The starting design is a 66-residue minibinder that pairs one of its strands with the backbone of its target, with a helix and two more strands making contact alongside. The target is an E3 ubiquitin-protein ligase from Acanthomorphata, or possibly one domain of it.

Target sequence: MGHNGPHELLNSVHEYTWISEGSVVKITYVIPDGIQSVDHPAPGQPFTGGTFEAFLPDCAQTRRLLPRLREAFSRGHTFTVMGGKVKWDSIPHKTSLHGGKTTNGYPDSTYLNRLSTILTSLGIP

Starting design: LLHLLPKLKKAKKNILKIEVIEEENDDGSKAYTVGVKYRDKKGEIRELYFFAENDEDYAFIMKALQ

Predicted starting complex, target first:
């Protein structure tokens, strides 16, 4: 068992990838369409997947976080299903390169520490 | 910042567009996001993004891009 719906097509294997683009790491999550599990609001009903991108500064702290983020995704902490659609769950992601905290972007000087703390609280040190 | 030089030099060879967004850190100092669109050796359009937490880093990035 051990996953929350969006990972039902495990044979596609690397639905979590990342690439360094300058001084920025871009994570890409690919979630195919699927059927909601017992952990979702409407078990047995379909949900629409998508491709989701997030950005981190490319630094040593980020590089240590990348395998932890992969594990969180594998365990189903990264996304949930709401209204038949995949949505970000409790792990904060930066979806903008600018605009500050209010737009889920940068600058945000405490973000990497908050991310690490949340991953630890999820049992992923 | 020296570890960024190879990427900056690669992009510099065929820059299509540079965009700069200046913003303020929580402590009031300036922060910059530099986006560089360039054409690689194979002719494909690529983008690189650089964060500069201060004016010195920003000047380094911009000087390396020419």
């Amino acid at each position: 068992m051990g996953h929350n719906g969006p990972h039902e097509l495990l044979n596609s294997v690397h639905e979590y990838t990342w690439i360094s683009e300058g001084s920025v790491v871009k994570i890409t999550y690919v979630i195919p369409d699927g059927i909601q599990s017992v952990d979702h609001p409407a078990p047995g009903q379909p949900f629409t997947g998508g491709t989701f991108e997030a950005f981190l500064p490319d630094c040593a702290q980020t590089r240590r976080l990348l395998p932890r983020l992969r594990e969180a995704f594998s365990r189903g902490h990264t996304f949930t299903v709401m209204g038949g659609k995949v949505k970000w769950d409790s792990i904060p992601h930066k979806t903008s390169l600018h605009g500050g905290k209010t737009t889920n972007g940068y600058p945000d000087s405490t973000y990497l520490n908050r991310l690490s703390t949340i991953l630890t609280s999820l049992g992923i040190p | 910042l020296l570890h960024l030089l190879p990427k900056l030099k690669k992009a510099k060879k065929n820059i299509l567009k540079i965009e700069v967004i200046e913003e303020e850190n929580d402590d009031g100092s300036k922060a910059y996001t530099v986006g560089v669109k360039y054409r690689d050796k194979k002719g494909e359009i690529r983008e690189l993004y650089f964060f500069a937490e201060n004016d010195e880093d920003y000047a380094f990035i911009m000087k390396a891009l020419q």

On the pairing strand, binder Y49 hydrogen-bonds to the backbone of target E21 and S23, binder F50 rests on target G22, and binder F51 nestles among target V24, P57, L97 and Y106. Structures and outcomes alike are computed, not measured: each effect comes from comparing predicted interfaces. Every step starts from the best design so far, called the template, and is judged against it.

Binder E23, on the second strand, lies against target H98 and P107 and hydrogen-bonds to the backbone of target G99. What does E23S do?

It brings a predicted gain and becomes the template. The serine keeps the P107 contact, and binder Y49 gains a backbone hydrogen bond to target S23. A small, uncharged residue may let the binder settle more comfortably.

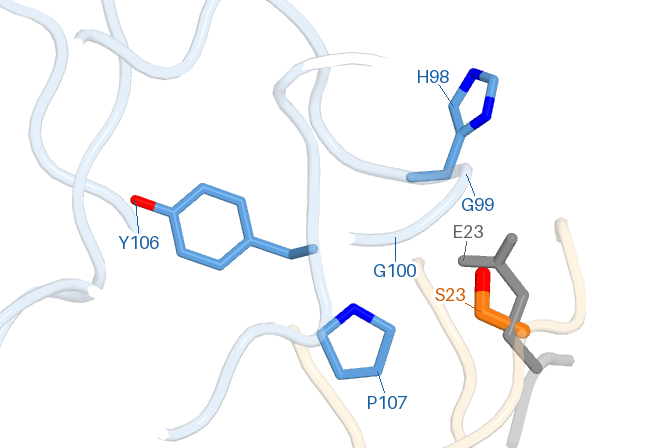
E23S beside target H98, G99, G100, Y106 and P107, with the old side chain gray, the new one orange and target residues blue. Dashes in these pictures mark polar contacts in a single prediction; the text goes by what most predictions agree on, which may be fewer bonds.

Its strand neighbor, binder E24, only grazes target P107. How does E24L fare?

The modelled interface is about the same, so the template stays. Leucine is just as marginal to P107, probably too far out to bury much surface.

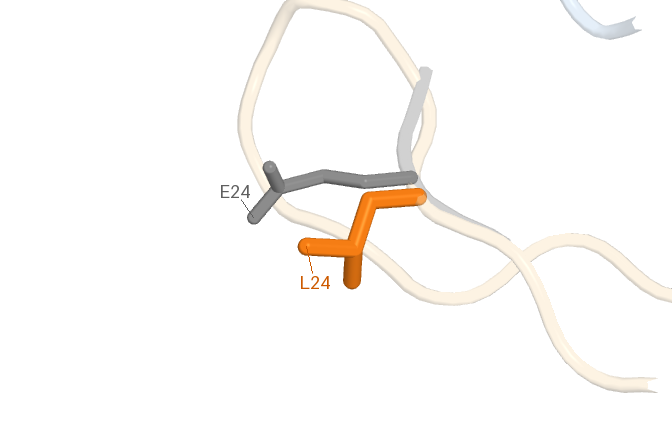
E24L, with no target residue near enough to draw.

Binder L48 sits in a loop against target E21 and G22. What follows from L48R?

A large predicted loss follows, and the binder can no longer be placed reliably. Arginine could in principle pair with E21, but its length or charge may not fit this spot.

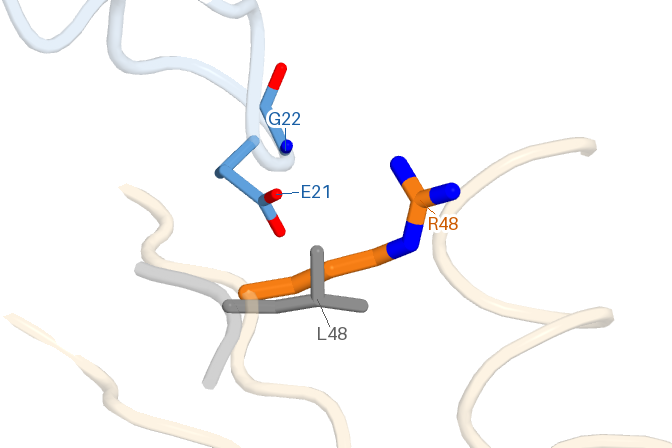
L48R beside target E21 and G22.

Binder F50, on the pairing strand, covers target G22. What happens with F50V?

The modelled interface deteriorates sharply, leaving no trustworthy pose. Glycine exposes backbone that a flat ring can lie on, and valine is probably too short to cover it.

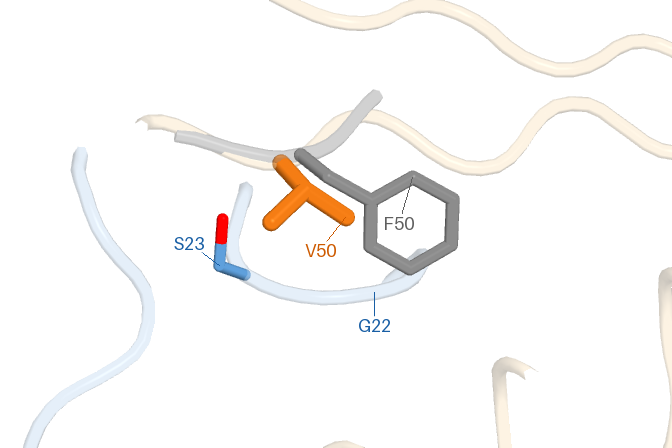
F50V beside target G22 and S23.

In the first helix, binder K7 hydrogen-bonds to target S20. What does reversing its charge with K7E do?

The modelled interface improves, and K7E joins the template. Glutamate hydrogen-bonds to the backbone of target G22 instead, which may anchor the helix better.

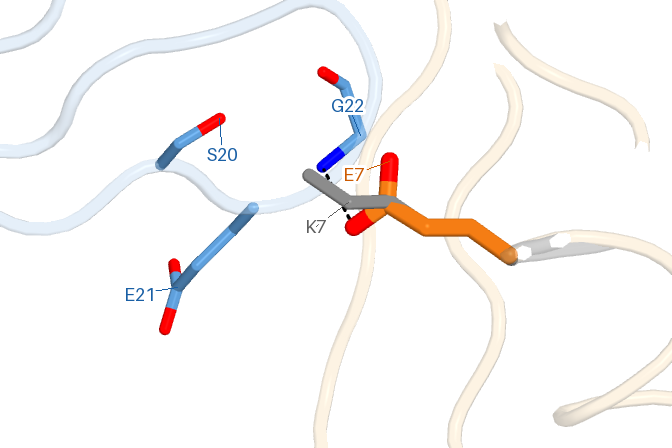
K7E beside target S20, E21 and G22.

Binder L4, in the same helix, brushes target G22 and S23. How does L4I compare?

It gives a predicted loss and is set aside. Isoleucine makes fuller contact with target S23, so the contacts do not explain the result.

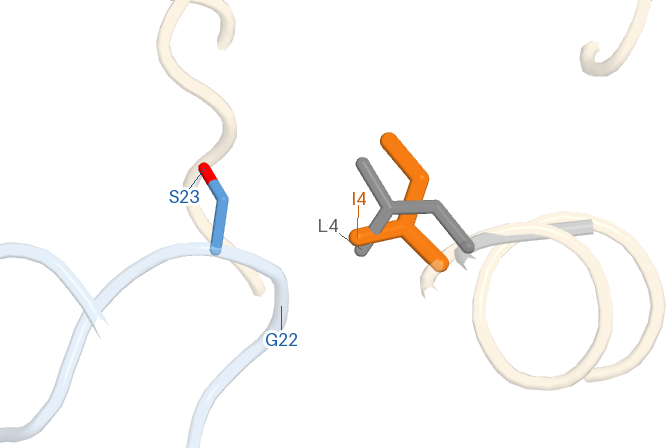
L4I beside target G22 and S23.

What if F50L puts a leucine where the binder's ring lies over target G22?

The predicted loss is large, and the binder's placement becomes uncertain. Leucine is bigger than valine and still nonpolar, which suggests that hydrophobicity alone is not enough here.

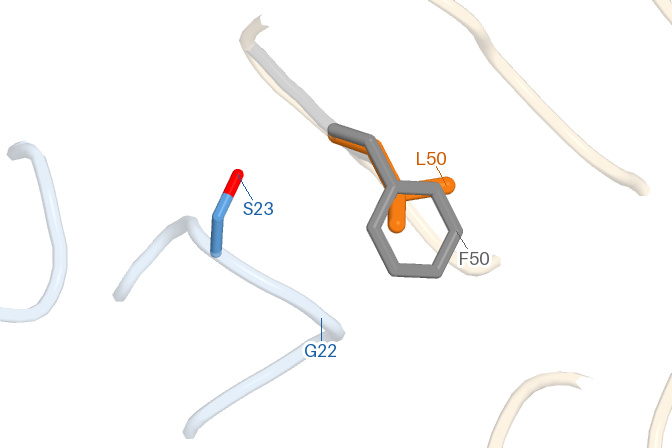
F50L beside target G22 and S23.

Binder E24 still skims target P107. What does the flexible, nonpolar side chain of E24M bring?

The prediction hardly moves, and the template is retained. Methionine also only skims P107, consistent with a position on the fringe of the interface.

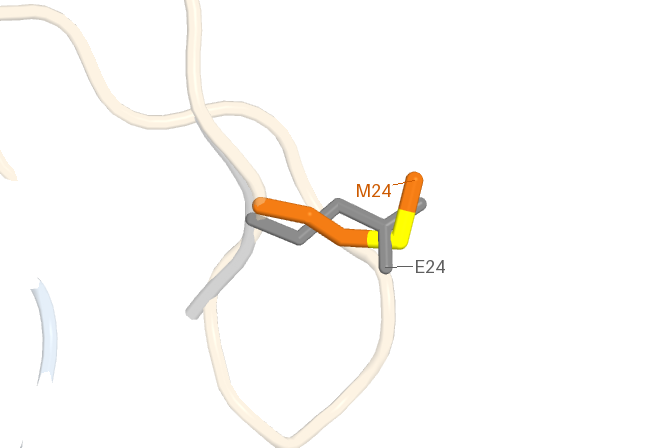
E24M, with no target residue within drawing range.

F50H exchanges the binder's phenyl ring on target G22 for an imidazole. What is the result?

The modelled interface deteriorates badly, with no dependable pose. Histidine is aromatic but smaller and more polar. Together with valine and leucine, it points to a need for a large, nonpolar ring.

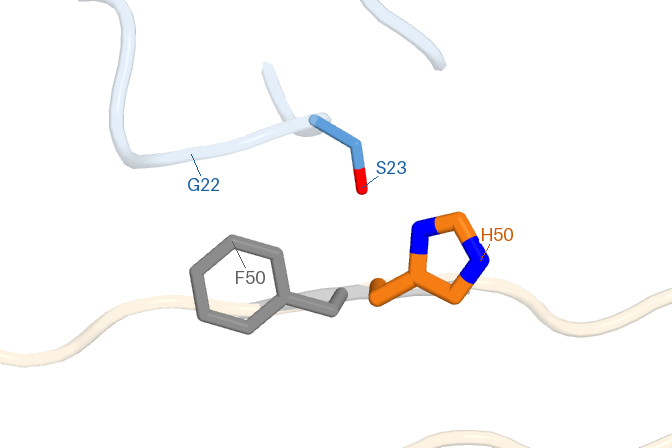
F50H beside target G22 and S23.

Binder loop residue I21 leans on target H98, strand residue N25 grazes target P107, and loop residue D26 hydrogen-bonds to target S109. What do I21S, N25F and D26T do together?

They cause a large predicted loss, and no reliable placement emerges. Disturbing the H98 or S109 contact could be responsible, but no single substitution can be blamed.

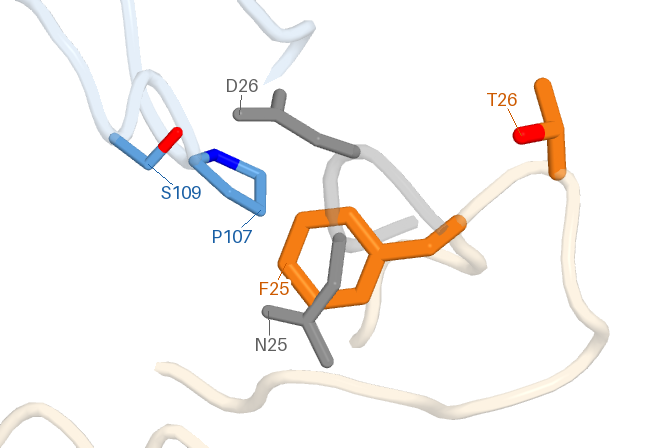
N25F and D26T beside target P107 and S109.

In the binder's helix, L2 makes no lasting target contact and L4 brushes target G22 and S23, while its loop residue L48 rests on target E21. How do L2K, L4I and L48P fare together?

The step yields a predicted gain, and all three enter the template. Their own contacts are much as before. Elsewhere, binder R46 forms a salt bridge with target E21, and binder E7 comes close to that same negative charge. Binder Y49 loses its backbone bond to E21 and its contact with target V24. Proline may reshape the loop, but the credit cannot be assigned, and L4I alone was a predicted loss.

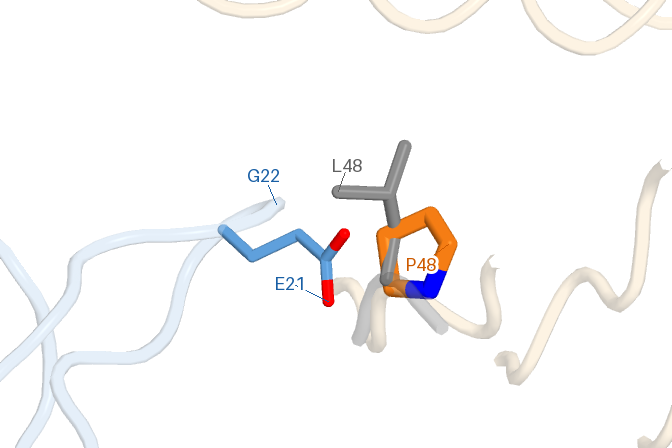
L48P beside target E21 and G22.

Binder I21 meets target H98 from a loop. What does I21P do?

The modelled interface improves, so the proline is carried forward. It keeps the H98 contact, and binder T33 now presses against target L97, although the salt bridge from binder R46 disappears. A stiffer loop may position the nearby strands better.

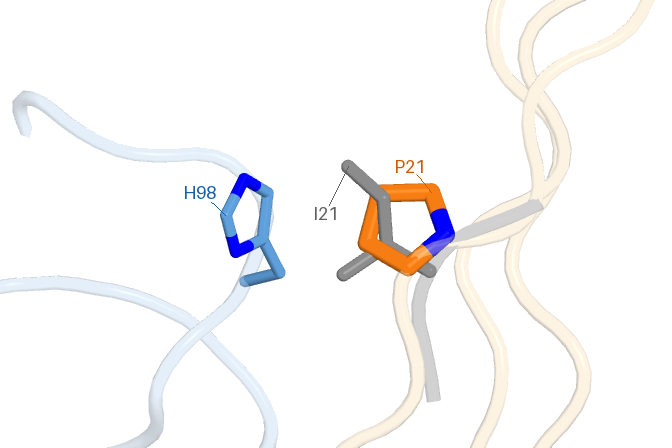
I21P beside target H98.

Binder Y49 now pairs backbone to backbone with target S23 and lies against target L97. What comes of Y49E?

The outcome is a predicted loss, with the binder in a different pose. The glutamate's backbone pairs with target S20, and its side chain forms a salt bridge with target R63 near the like charge of target D58. These contacts apparently do not make up for the tyrosine's hold on L97.

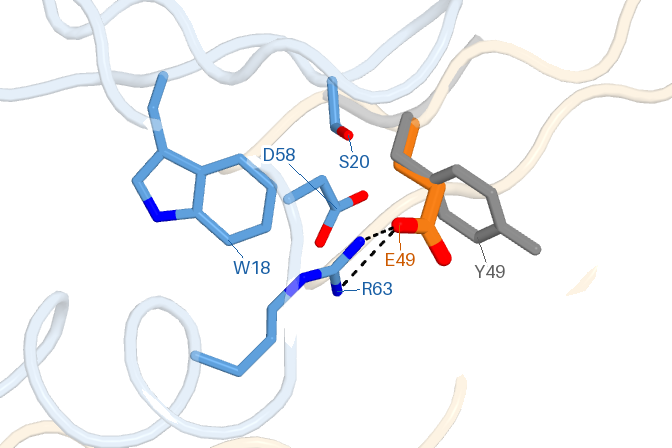
Y49E beside target W18, S20, D58 and R63, with the old binder laid onto the new pose.

On the third strand, binder T33 touches target L97 and hydrogen-bonds to its backbone. How does T33M perform?

The modelled interface deteriorates greatly. Methionine still touches L97, but the hydrogen bond is gone, as is the contact between binder F51 and L97. The longer side chain lacks a hydroxyl and may crowd its neighbors.

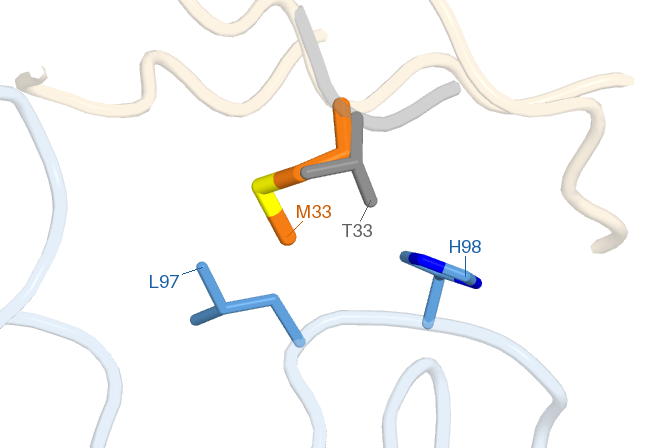
T33M beside target L97 and H98.

Binder E47, in a loop, makes glancing contact with target E21. What does the charge reversal E47R do?

It produces a predicted loss. Arginine stays at the margin of E21 and forms no salt bridge, so the contacts offer no clear reason.

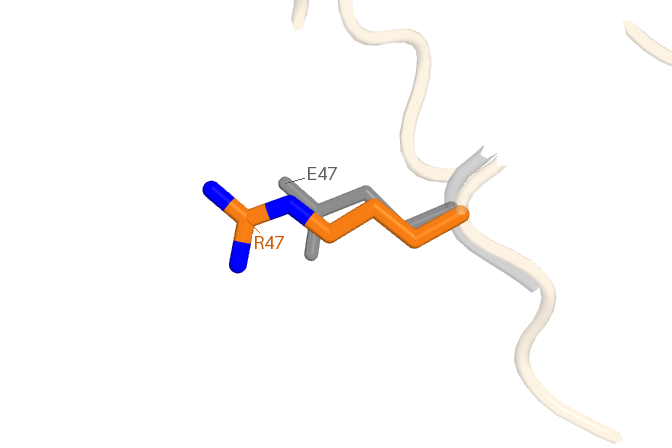
E47R, with no target residue close enough to show.

What if Y49Q puts a neutral amide in place of the binder tyrosine that pairs with target S23 and touches target L97?

A large predicted loss results, and the pose changes. Glutamine pairs with the backbone of target S20 and hydrogen-bonds to target R63. Since both glutamine and glutamate displace the strand, the missing ring is a likelier cause than charge.

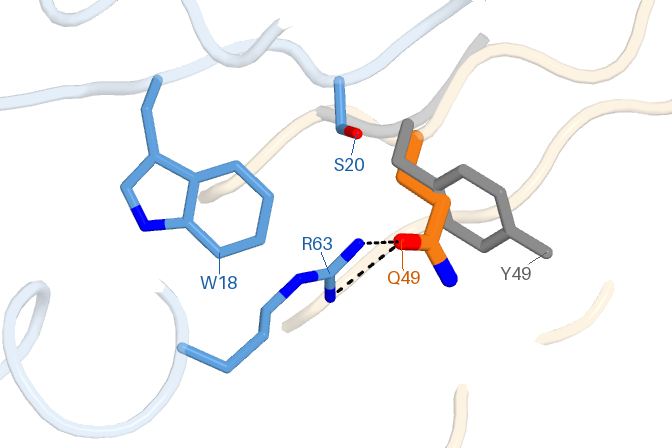
Y49Q beside target W18, S20 and R63, with the old binder laid onto the new pose.

Binder S23 now bonds to the backbone of target G99 and touches target P107. Binder Y49 holds target S23 and L97, and binder F51 contacts target S23, V24, P57, L97 and Y106. What do S23E, Y49F and F51V do together?

The modelled interface deteriorates severely, and the binder has no credible placement. Valine probably underfills the space around F51. However, the step also reverses an earlier predicted gain and removes the tyrosine hydroxyl, so the causes cannot be separated.

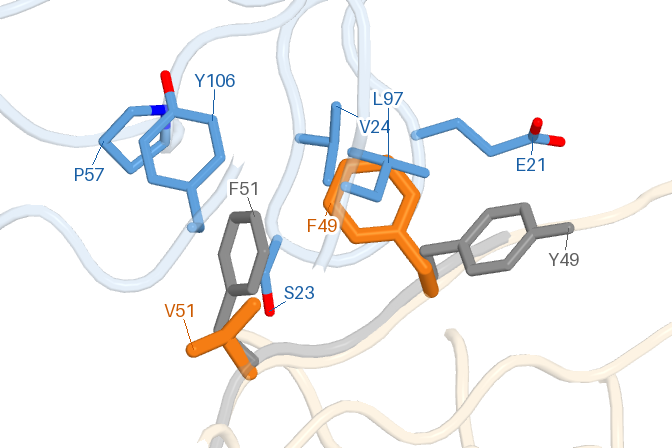
F51V and Y49F beside target E21, S23, V24, P57, L97 and Y106, with the variant laid onto the earlier design's pose.

Binder E7 hydrogen-bonds from the helix to the backbone of target G22, close to the like charge of target E21. What does E7L do?

It leads to a large predicted loss. Leucine rests against E21, but its side chain cannot make the hydrogen bond, which seems to matter more than relief from repulsion.

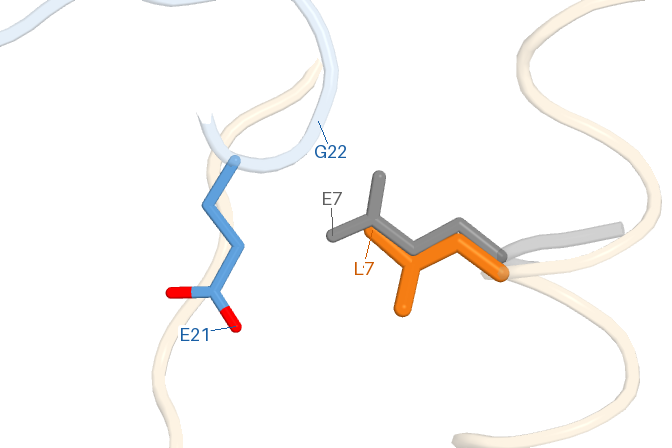
E7L beside target E21 and G22.

The best design overall carries L2K, L4I, K7E, I21P, E23S and L48P. It shows a large predicted gain over the start, and its interface is modelled with confidence.

Final design: LKHILPELKKAKKNILKIEVPESENDDGSKAYTVGVKYRDKKGEIREPYFFAENDEDYAFIMKALQ

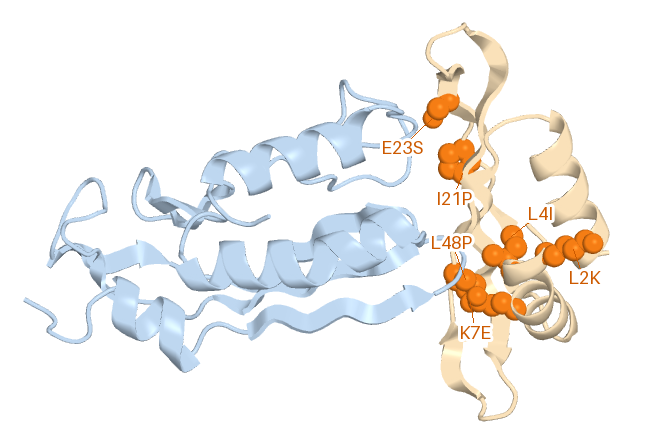
The whole final complex, with the target pale blue, the binder pale orange and side chains that differ from the start as orange spheres.

Against this target, the predictions favor a binder strand that pairs with target S23 and carries three aromatic residues: Y49 on target L97, F50 over target G22, and F51 among target V24, P57, L97 and Y106. The case for F51 rests mainly on its contacts, since it is never changed alone.

Around that core, they favor polar side chains that reach the target's backbone: binder E7 to G22, binder S23 to G99, and binder T33 to L97. Proline suits binder position 21 beside target H98, and is at least accommodated at position 48 beside target E21. Binder position 24 appears indifferent to the residues tried.

The predictions argue against smaller or more polar replacements at binder positions 49 and 50, nonpolar replacements for the hydrogen-bonding residues at 7 and 33, and arginine at 47 or 48, despite the target's negative charge nearby.